# Questions and answers on a minibinder for a PadR N-terminal domain

The starting design is a 76-residue minibinder, a small helical protein. Its target is the N-terminal domain of a PadR-family transcription regulator from Micrococcaceae, a family whose N-terminal domain typically binds DNA. Every structure and every verdict on binding below is computed, not measured.

Target sequence: MDIWQWREEFARAALRYAVLAALSFRDAHGYQLLTYLKEKGFGNIKGGTLYPVLARMEDEGLLRHSWDTSNTGPARKILMLTDEGRSQVEIAERAWKDISLSLKMLTSTAA

Starting binder sequence: EVFDISKLSDEEIRRLIQEIFESGDEENYMLAYDLVREYARRRGKERDFDAVFRRFFDKKGDGPEAAAAFEAFLDA

Co-folded model of the target and the binder:
Amino acid sequence: MDIWQWREEFARAALRYAVLAALSFRDAHGYQLLTYLKEKGFGNIKGGTLYPVLARMEDEGLLRHSWDTSNTGPARKILMLTDEGRSQVEIAERAWKDISLSLKMLTSTAA
Amino acid sequence: EVFDISKLSDEEIRRLIQEIFESGDEENYMLAYDLVREYARRRGKERDFDAVFRRFFDKKGDGPEAAAAFEAFLDA
């Protein structure tokens, strides 16, 4: 297993946190969010993986949406955090820091 | 006015899905996902939808092929 396979495993585990973090900066429609996550190191994430995750997060009350109908094409769904979603950003960040520390403690004297 | 997928007729949903995938404009693919999910929900097939969506949308990747796969799934 190479570094890219490990990165993919970690990226899948972090995907919900990555969504929360991205939307904490600004509201975004699904394609903007997909492109942004790819640029930030979630490389090969695809809509078939991302869009179901977004739908589940909305069903859980972490996200909500509005529709942008100002374009000449079909309406675009704009995603944003709910109050609960915003509260989960800090919790997810703390959990991520905690697991990273735990991993470091397992390897502490090697570095 | 307020756009709401739940107020669209089955025919309007099918036509929008077809238009989005025929155009191939990936910026509209999240809307296509929501439309297919709602249509599947109305027919009691929502559980199977995510597997079909992921299989055809990501692997074979082009709009017309994805549209045909979803239409076949929804018509069964």

The binder sits on the target mainly through its second and third helices, helped by its N-terminal loop. In that loop, binder Phe3 and Ile5 lie against target Trp67. On helix 2, binder Glu27 pairs with target Arg76, Met30 reaches a patch around target Tyr51 and Lys77, Tyr33 covers target Tyr51, Pro52 and Ala55, and Arg37 pairs with target Asp59. On helix 3, binder Phe53 and Asp58 meet target Gly48. Each trial mutates the incumbent, meaning the best design so far.

## 1. Positions 27 and 30

Problem: On helix 2 of the binder, what do glutamate 27 to arginine and methionine 30 to glutamine do together?

Solution: Predicted binding is improved, and this double mutant becomes the incumbent. Arg27 still touches target Tyr31 and Arg76, but it swaps a salt bridge with Arg76 for a like charge nearby. Binder Asp25 now forms a salt bridge with Arg76, and binder Asn28 hydrogen-bonds to it. Met30 lay on target Gly30, Tyr51, Leu54, Lys77 and Leu79; Gln30 keeps Tyr51 and Lys77 and hydrogen-bonds to the backbone of Gly30. A polar side chain may suit this mixed patch, though the pair cannot be separated.

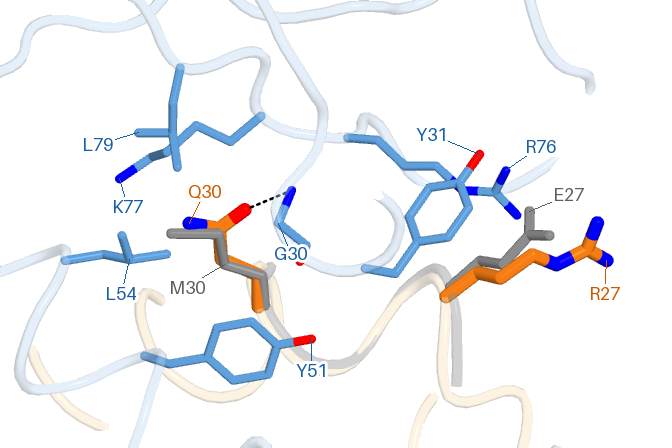
Glutamate 27 to arginine and methionine 30 to glutamine, near target Tyr31, Tyr51, Arg76 and Lys77 (old side chains gray, new ones orange, target residues blue). Throughout, dashed lines are the polar contacts of just the one model drawn; only those that persist from model to model count as bonds in the text.

## 2. Positions 3 and 53

Problem: What follows from phenylalanine 3 to serine in the N-terminal loop and phenylalanine 53 to isoleucine on helix 3?

Solution: The pair is predicted to diminish binding, so the incumbent stays. Phe3 covers target Trp67 and Ala75, whereas Ser3 keeps only a hydrogen bond from its own backbone to Trp67. Phe53 rests on target Gly48 and Pro52; Ile53 has only marginal contact with Gly48. Binder Ile5 also loses Trp67, Asp50 its salt bridge with target Arg56, and Asp58 its packing on Gly48. The likely reason is that smaller side chains cover less of the target.

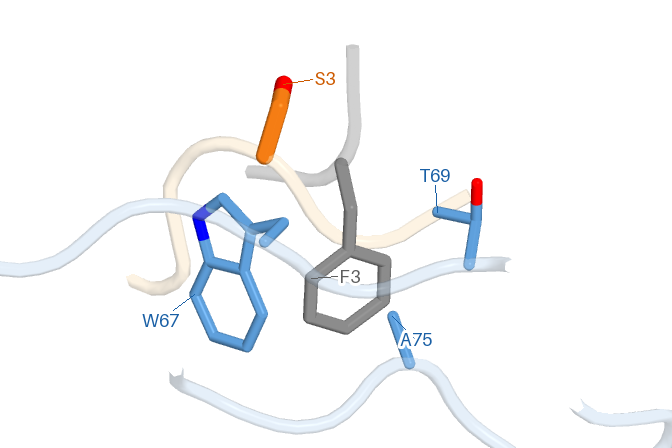
Phenylalanine 3 to serine, near target Trp67, Thr69 and Ala75.

## 3. Positions 28, 30, 43 and 71

Problem: How does the incumbent respond to asparagine 28 to aspartate, glutamine 30 to leucine, arginine 43 to histidine and glutamate 71 to asparagine?

Solution: Predicted binding is essentially unchanged, and the incumbent is kept. Asp28 stays against target Pro74 and turns a hydrogen bond with target Arg76 into a salt bridge. Leu30 still covers target Tyr51 and Lys77 but gives up the hydrogen bond to the Gly30 backbone. Binder Asp58 loses its contacts with target Gly48. Positions 43 and 71 face no target residue. Gains and losses may offset each other here.

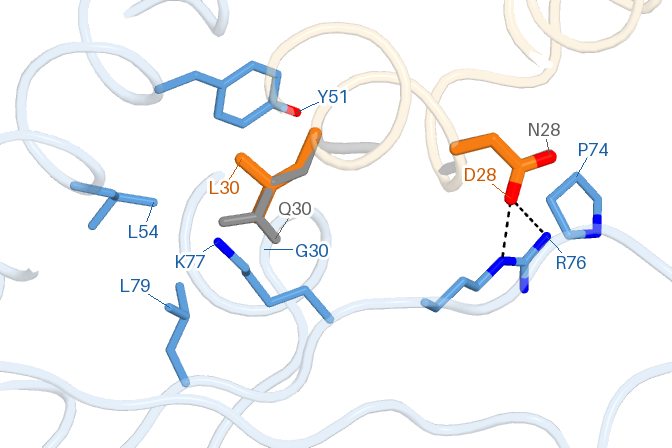
Asparagine 28 to aspartate and glutamine 30 to leucine, near target Gly30, Tyr51, Pro74, Arg76 and Lys77.

## 4. Positions 19, 28, 43 and 70

Problem: What if asparagine 28 to aspartate and arginine 43 to histidine are instead joined by glutamate 19 to glutamine and phenylalanine 70 to leucine?

Solution: This set brings a predicted gain and becomes the incumbent. Asp28 again touches target Pro74 and forms a salt bridge with target Arg76, where Asn28 made a hydrogen bond. A negative charge facing a positive one is a plausible contributor. Positions 19, 43 and 70 touch no target residue before or after, and binder Arg37 newly packs against target Ala55. The trial does not show which mutation matters most.

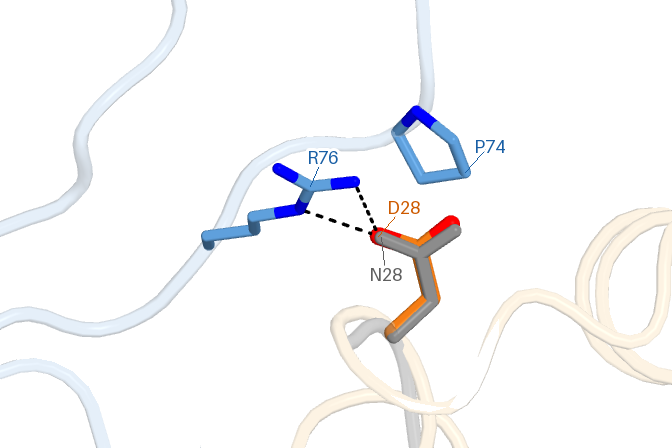
Asparagine 28 to aspartate, near target Pro74 and Arg76.

## 5. Positions 26 and 50

Problem: Can the binder accept glutamate 26 to asparagine on helix 2 with aspartate 50 to tryptophan on helix 3?

Solution: Predicted affinity decreases, and the incumbent stays. Position 26 grazes target Tyr31 and Tyr51 either way. Asp50 has a salt bridge with target Arg56; Trp50 drops it and lies on target Pro52, which binder Phe53 also reaches. The added aromatic contact does not pay off in the prediction, and the contacts alone do not settle why.

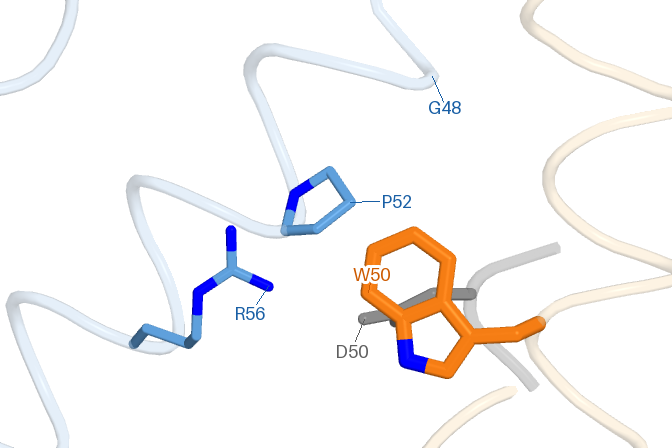
Aspartate 50 to tryptophan, near target Gly48, Pro52 and Arg56.

## 6. Positions 27 and 33

Problem: On helix 2, what happens when arginine 27 becomes glutamine and tyrosine 33 becomes methionine?

Solution: The pair is predicted to be severely damaging, and the incumbent stays. Arg27 lies on target Tyr31 and Arg76, and Tyr33 on target Tyr51, Pro52 and Ala55. The model cannot place the variant reliably, so its new contacts cannot be read. Losing the aromatic ring of Tyr33 may be costly, but the two mutations are not tested apart.

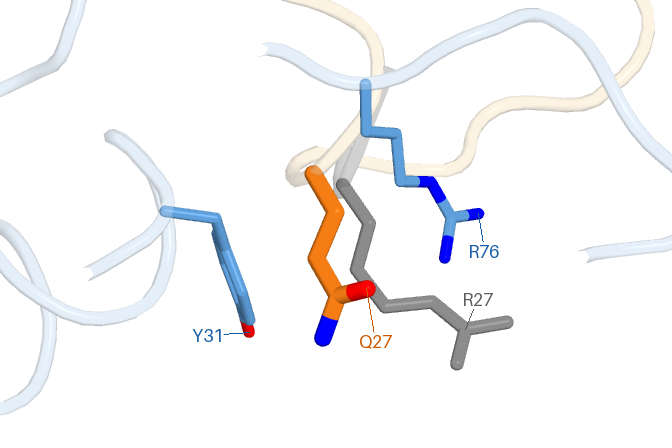
Arginine 27 to glutamine, laid onto the earlier design's pose near target Tyr31 and Arg76.

## 7. Positions 5, 27, 30 and 33

Problem: What is the effect of isoleucine 5 to histidine, arginine 27 to phenylalanine, glutamine 30 to aspartate and tyrosine 33 to leucine?

Solution: A large predicted loss follows, leaving the incumbent in place. The mutations alter contacts with target Trp67 (Ile5), Tyr31 and Arg76 (Arg27), Gly30, Tyr51 and Lys77 (Gln30), and Tyr51, Pro52 and Ala55 (Tyr33). No trustworthy placement emerges for the variant, so its contacts stay unknown. Tyr33 again loses its ring, but with four changes at once the blame cannot be assigned.

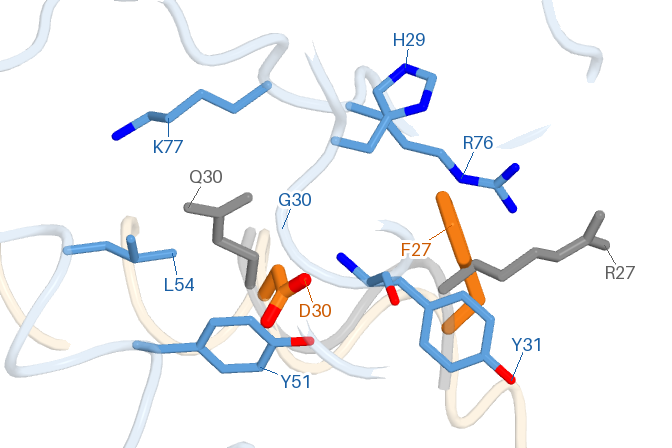
Arginine 27 to phenylalanine and glutamine 30 to aspartate, laid onto the earlier design's pose near target Tyr31, Tyr51, Arg76 and Lys77.

## 8. Positions 25 and 54

Problem: How does the design fare with aspartate 25 to serine before helix 2 and arginine 54 to histidine on helix 3?

Solution: Predicted binding is reduced, and the incumbent is retained. Asp25 holds a salt bridge with target Arg76, while Ser25 touches nothing on the target. His54 actually gains a hydrogen bond to the backbone of target Gly48, and binder Asp58 gains one to the backbone of Thr49. Since helix 3 gains contacts, the lost charge pair at position 25 is the likelier cause.

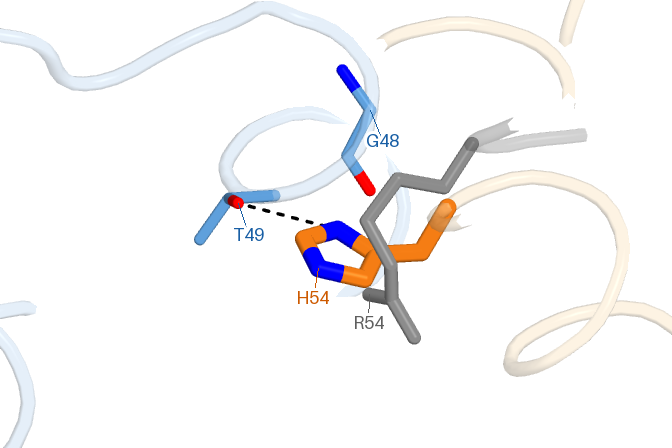
Arginine 54 to histidine, near target Gly48 and Thr49.

## 9. Positions 27 and 30 again

Problem: Would larger or greasier side chains help, with arginine 27 to tryptophan and glutamine 30 to isoleucine?

Solution: The pair is predicted to weaken binding, and the incumbent stands. Trp27 keeps target Tyr31 and Arg76 and adds His29 and Gln32. Ile30 touches target Gly30, Tyr51 and Lys77 but loses the hydrogen bond to the Gly30 backbone. Binder Glu26, Phe53 and Phe57 also gain contacts, with target Tyr31, Pro52 and Gly48 respectively. More contact does not mean a better prediction here, and the contact changes do not fully explain the loss.

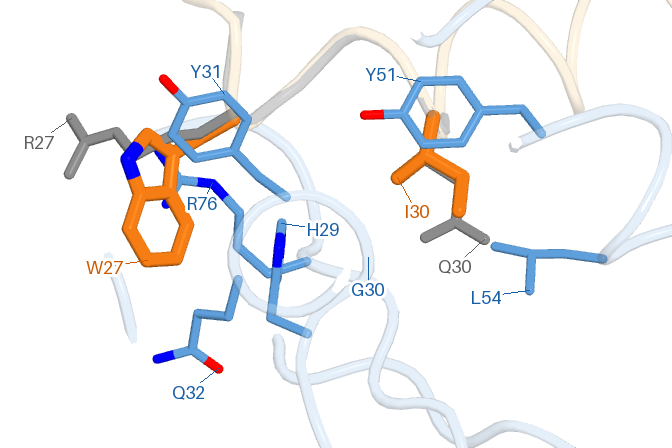
Arginine 27 to tryptophan and glutamine 30 to isoleucine, near target His29, Gly30, Tyr31, Tyr51 and Arg76.

## 10. Position 21

Problem: On helix 1, away from the target, what does phenylalanine 21 to valine do?

Solution: Predicted affinity increases, and this single mutant becomes the incumbent. Neither Phe21 nor Val21 touches the target. Elsewhere, binder Tyr33 loses its contact with target Ala55, and Asp50 its salt bridge with target Arg56. The contacts therefore do not explain the gain.

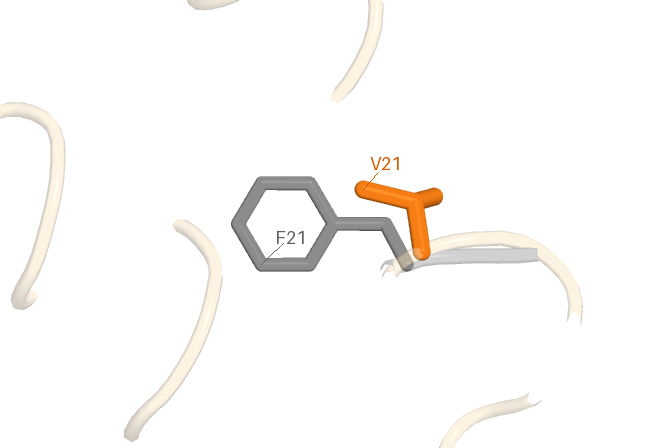
Phenylalanine 21 to valine, with no target residue close enough to be drawn.

## 11. Positions 25 and 54 again

Problem: What if aspartate 25 becomes leucine and arginine 54 becomes lysine?

Solution: This is a predicted loss, so the incumbent remains. Leu25 cannot replace the salt bridge between Asp25 and target Arg76. In the incumbent, Arg54 packs on target Gly48 and hydrogen-bonds to its backbone; Lys54 only grazes Gly48 and Thr49. Binder Glu26 does gain contact with target Tyr31. Losing polar links at both positions is a reasonable explanation, but their shares are unknown.

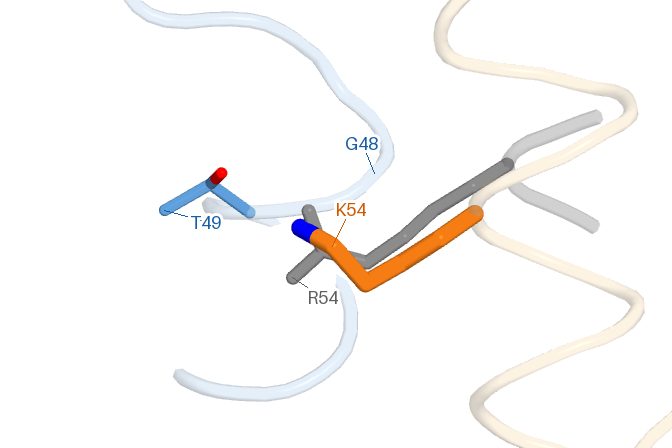
Arginine 54 to lysine, near target Gly48 and Thr49.

## 12. Positions 20, 25, 26 and 54

Problem: Does keeping acidic residues help, with isoleucine 20 to leucine, aspartate 25 to glutamate, glutamate 26 to aspartate and arginine 54 to aspartate?

Solution: Predicted binding is greatly reduced, and the incumbent stays. Glu25 keeps the charge of Asp25 but not its salt bridge with target Arg76. Asp54 loses Arg54's contacts with target Gly48, and binder Asp58 loses its hydrogen bond to the Gly48 backbone. Phe53 drops target Tyr51. Firmer contacts from Leu20 to target Pro74 and Asp26 to Tyr31, plus new ones from Phe3 to Thr69 and Phe57 to Gly48, do not compensate. The lost polar links probably weigh most.

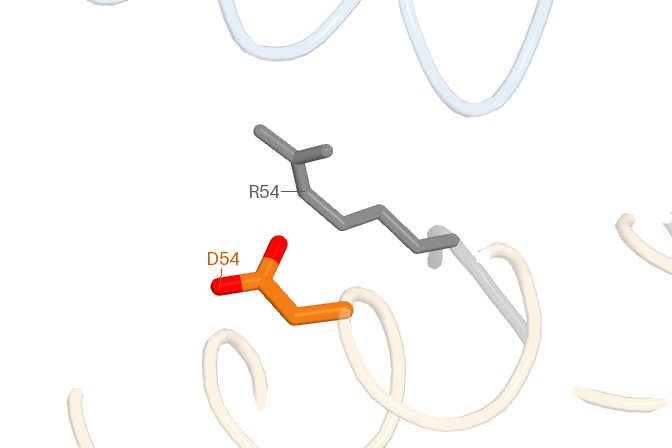
Arginine 54 to aspartate, with the old binder laid onto the new pose and no target residue close enough to be drawn.

## 13. Positions 3, 33, 37 and 50

Problem: What do phenylalanine 3 to aspartate, tyrosine 33 to glutamate, arginine 37 to glycine and aspartate 50 to glycine do together?

Solution: The set is predicted to be highly damaging, and the incumbent is unchanged. Phe3 covers target Trp67 and Ala75, Tyr33 covers Tyr51 and Pro52, and Arg37 touches Ala55 and pairs with Asp59; Asp50 is only near Pro52. The variant has no dependable modelled placement. Removing two aromatic side chains and a charge partner plausibly explains this, without singling out one mutation.

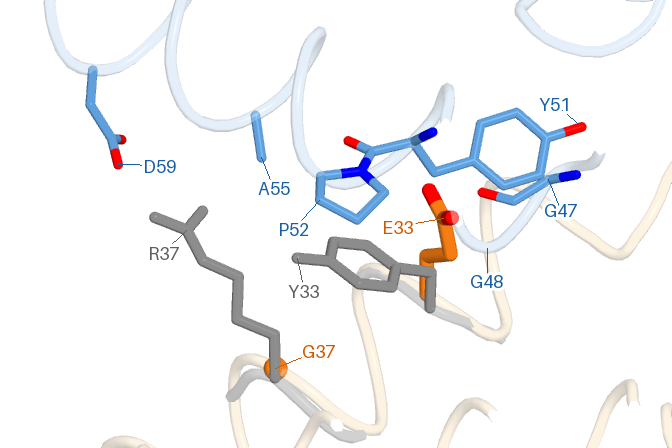
Tyrosine 33 to glutamate and arginine 37 to glycine, laid onto the earlier design's pose near target Tyr51, Pro52, Ala55 and Asp59.

## 14. Positions 3 and 28

Problem: Can hydrophobic replacements serve, with phenylalanine 3 to methionine and aspartate 28 to isoleucine?

Solution: A severe predicted loss results, and the incumbent holds. Phe3 lies on target Trp67 and Ala75; Asp28 touches Pro74 and forms a salt bridge with Arg76. The model reaches no reliable placement for the variant. Isoleucine has no charge to offer Arg76, which may contribute, but the effect of Met3 is not isolated.

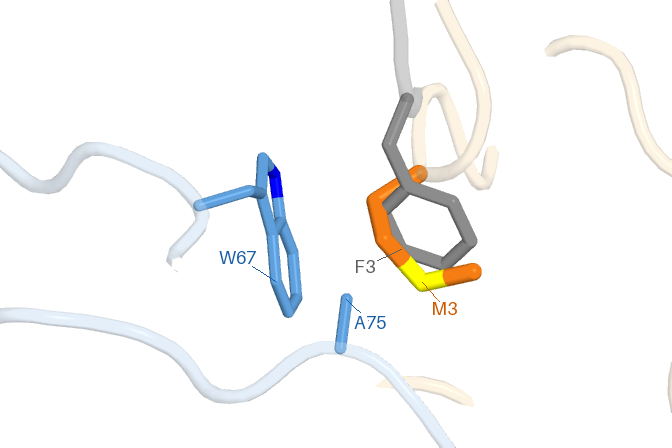
Phenylalanine 3 to methionine, near target Trp67 and Ala75.

## 15. Position 58

Problem: On helix 3, what does aspartate 58 to histidine do by itself?

Solution: Predicted affinity decreases sharply, and the incumbent stays. Asp58 packs on target Lys46 and hydrogen-bonds to the backbone of Gly48. With His58 the complex is no longer placed with confidence. As the only mutation, it carries the whole predicted effect; losing a negative charge beside Lys46 is a likely reason.

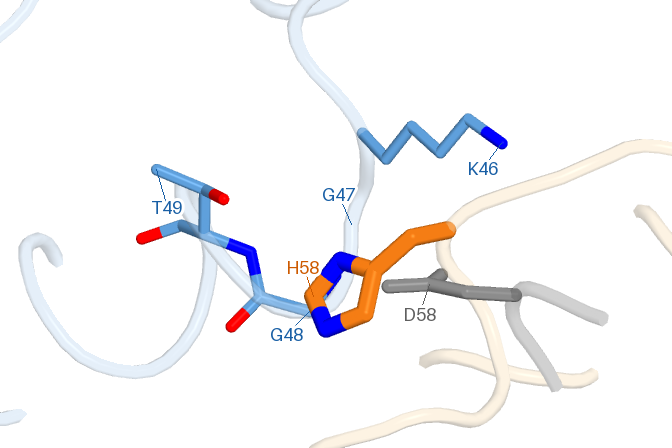
Aspartate 58 to histidine, laid onto the earlier design's pose near target Lys46, Gly48 and Thr49.

## 16. Position 5

Problem: Is a bigger aromatic useful in the N-terminal loop, with isoleucine 5 to tryptophan alone?

Solution: Predicted binding is reduced, so the incumbent remains. Ile5 lies on target Trp67; Trp5 does too and adds target Lys77. Meanwhile binder Leu31 loses its contact with Trp67. The bulkier side chain may be crowding out Leu31.

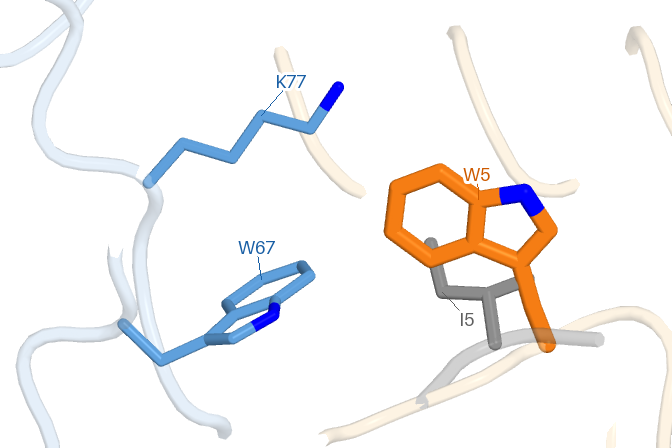
Isoleucine 5 to tryptophan, near target Trp67 and Lys77.

## 17. Positions 48 and 71

Problem: What comes of aspartate 48 to glutamate, in a loop, and glutamate 71 to asparagine, on helix 4?

Solution: The pair is predicted to be advantageous and becomes the incumbent. Neither position touches the target before or after, so the contacts offer no reason, and the two mutations cannot be ranked against each other.

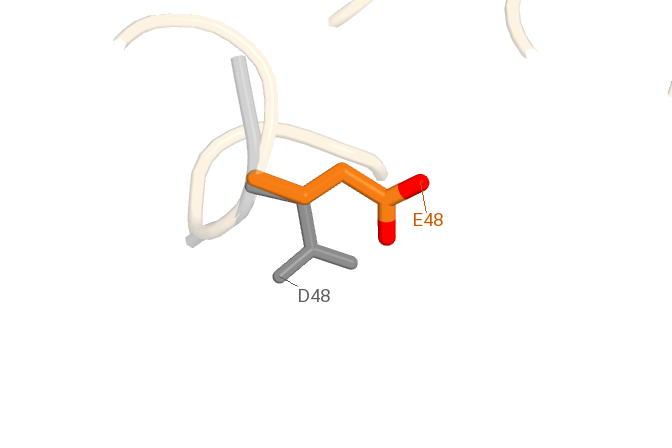
Aspartate 48 to glutamate, with no target residue close enough to be drawn.

## 18. Positions 3, 27, 31 and 53

Problem: How does the incumbent take phenylalanine 3 to leucine, arginine 27 to tyrosine, leucine 31 to isoleucine and phenylalanine 53 to alanine?

Solution: The set is predicted to diminish binding heavily, and the incumbent stays. Leu3 keeps target Trp67 but loses Ala75 and the backbone hydrogen bond to Trp67. Ala53 drops target Gly48 and Tyr51. Ile31 still touches Trp67, though binder Ile5 no longer does. Tyr27 adds target His29 and Gln32, and binder Val2, Ile20 and Tyr29 gain contacts with Trp67, Pro74 and Tyr51. Lost aromatic surface at positions 3 and 53 may outweigh these gains.

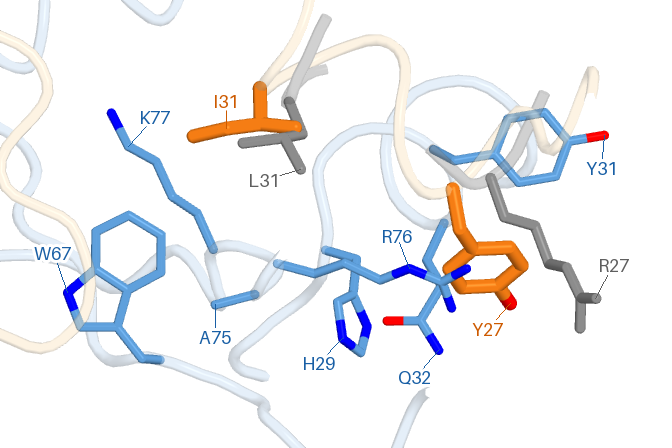
Arginine 27 to tyrosine and leucine 31 to isoleucine, near target His29, Tyr31, Gln32, Trp67 and Arg76.

## 19. Positions 3, 25, 31 and 53

Problem: What is the result of phenylalanine 3 to histidine, aspartate 25 to tryptophan, leucine 31 to glutamine and phenylalanine 53 to leucine?

Solution: There is a large predicted loss, and the incumbent is kept. Phe3 and Leu31 meet target Trp67, Asp25 pairs with Arg76, and Phe53 lies on Gly48 and Tyr51. The variant's placement is too uncertain to read. Exchanging a hydrophobic residue for a polar one at 31 and removing the charge at 25 are plausible causes among four mutations.

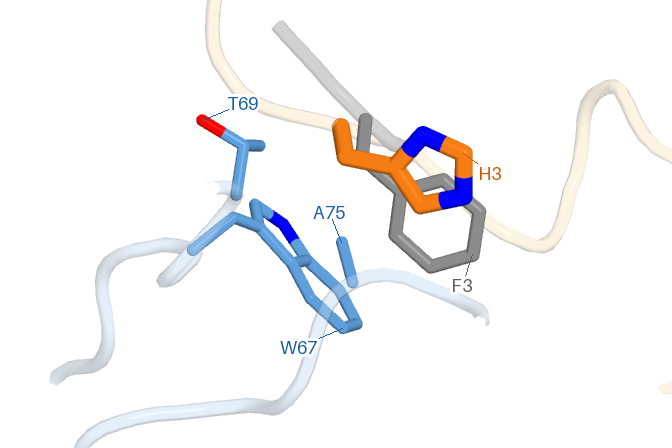
Phenylalanine 3 to histidine, near target Trp67, Thr69 and Ala75.

## The final design

The incumbent from trial 17 is the overall best, with predicted binding far better than the start.

Final binder sequence: EVFDISKLSDEEIRRLIQQIVESGDERDYQLAYDLVREYARRHGKEREFDAVFRRFFDKKGDGPEAAAALNAFLDA

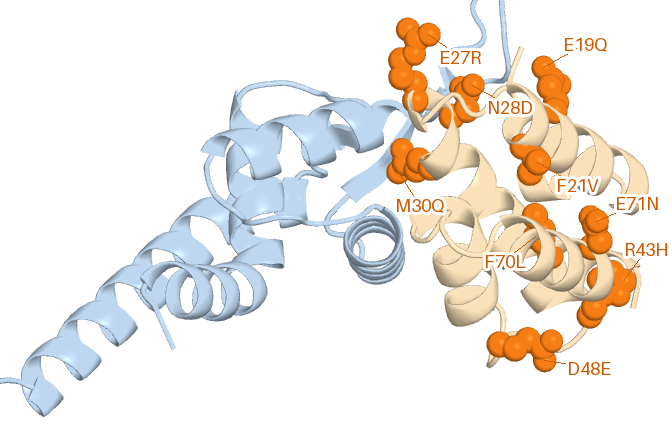
The whole final complex, with the target pale blue, the binder pale orange and side chains that differ from the start as orange spheres.

## What this target wants from a binder

The predictions favor hydrophobic cover over target Trp67: Phe3, a moderately sized Ile5 and Leu31. Every replacement of Phe3 fares worse, though always alongside other mutations; Trp5, tested alone, also loses.

Around target Arg76 they favor acidic side chains at 25 and 28. Every change to Asp25 accompanies a loss, even to glutamate, but never in isolation. Arg27 belongs to the best design despite its like charge, and no replacement tried there comes with a gain. Gln30 suits the patch near target Gly30, Tyr51 and Lys77, though leucine there is part of a neutral set.

Tyr33 is best kept aromatic over target Tyr51 and Pro52, and Arg37 kept positive opposite Asp59; both lessons rest on combined mutations. At target Gly48, Phe53 and Arg54 look worth keeping, with the same caution. Asp58 has the clearest support, since histidine alone brings a large predicted loss.

What to avoid is trading charge pairs for bulk, or assuming that more contacts mean better binding. Positions away from the target deserve attention too: valine 21 alone brings a predicted gain that the contacts do not explain.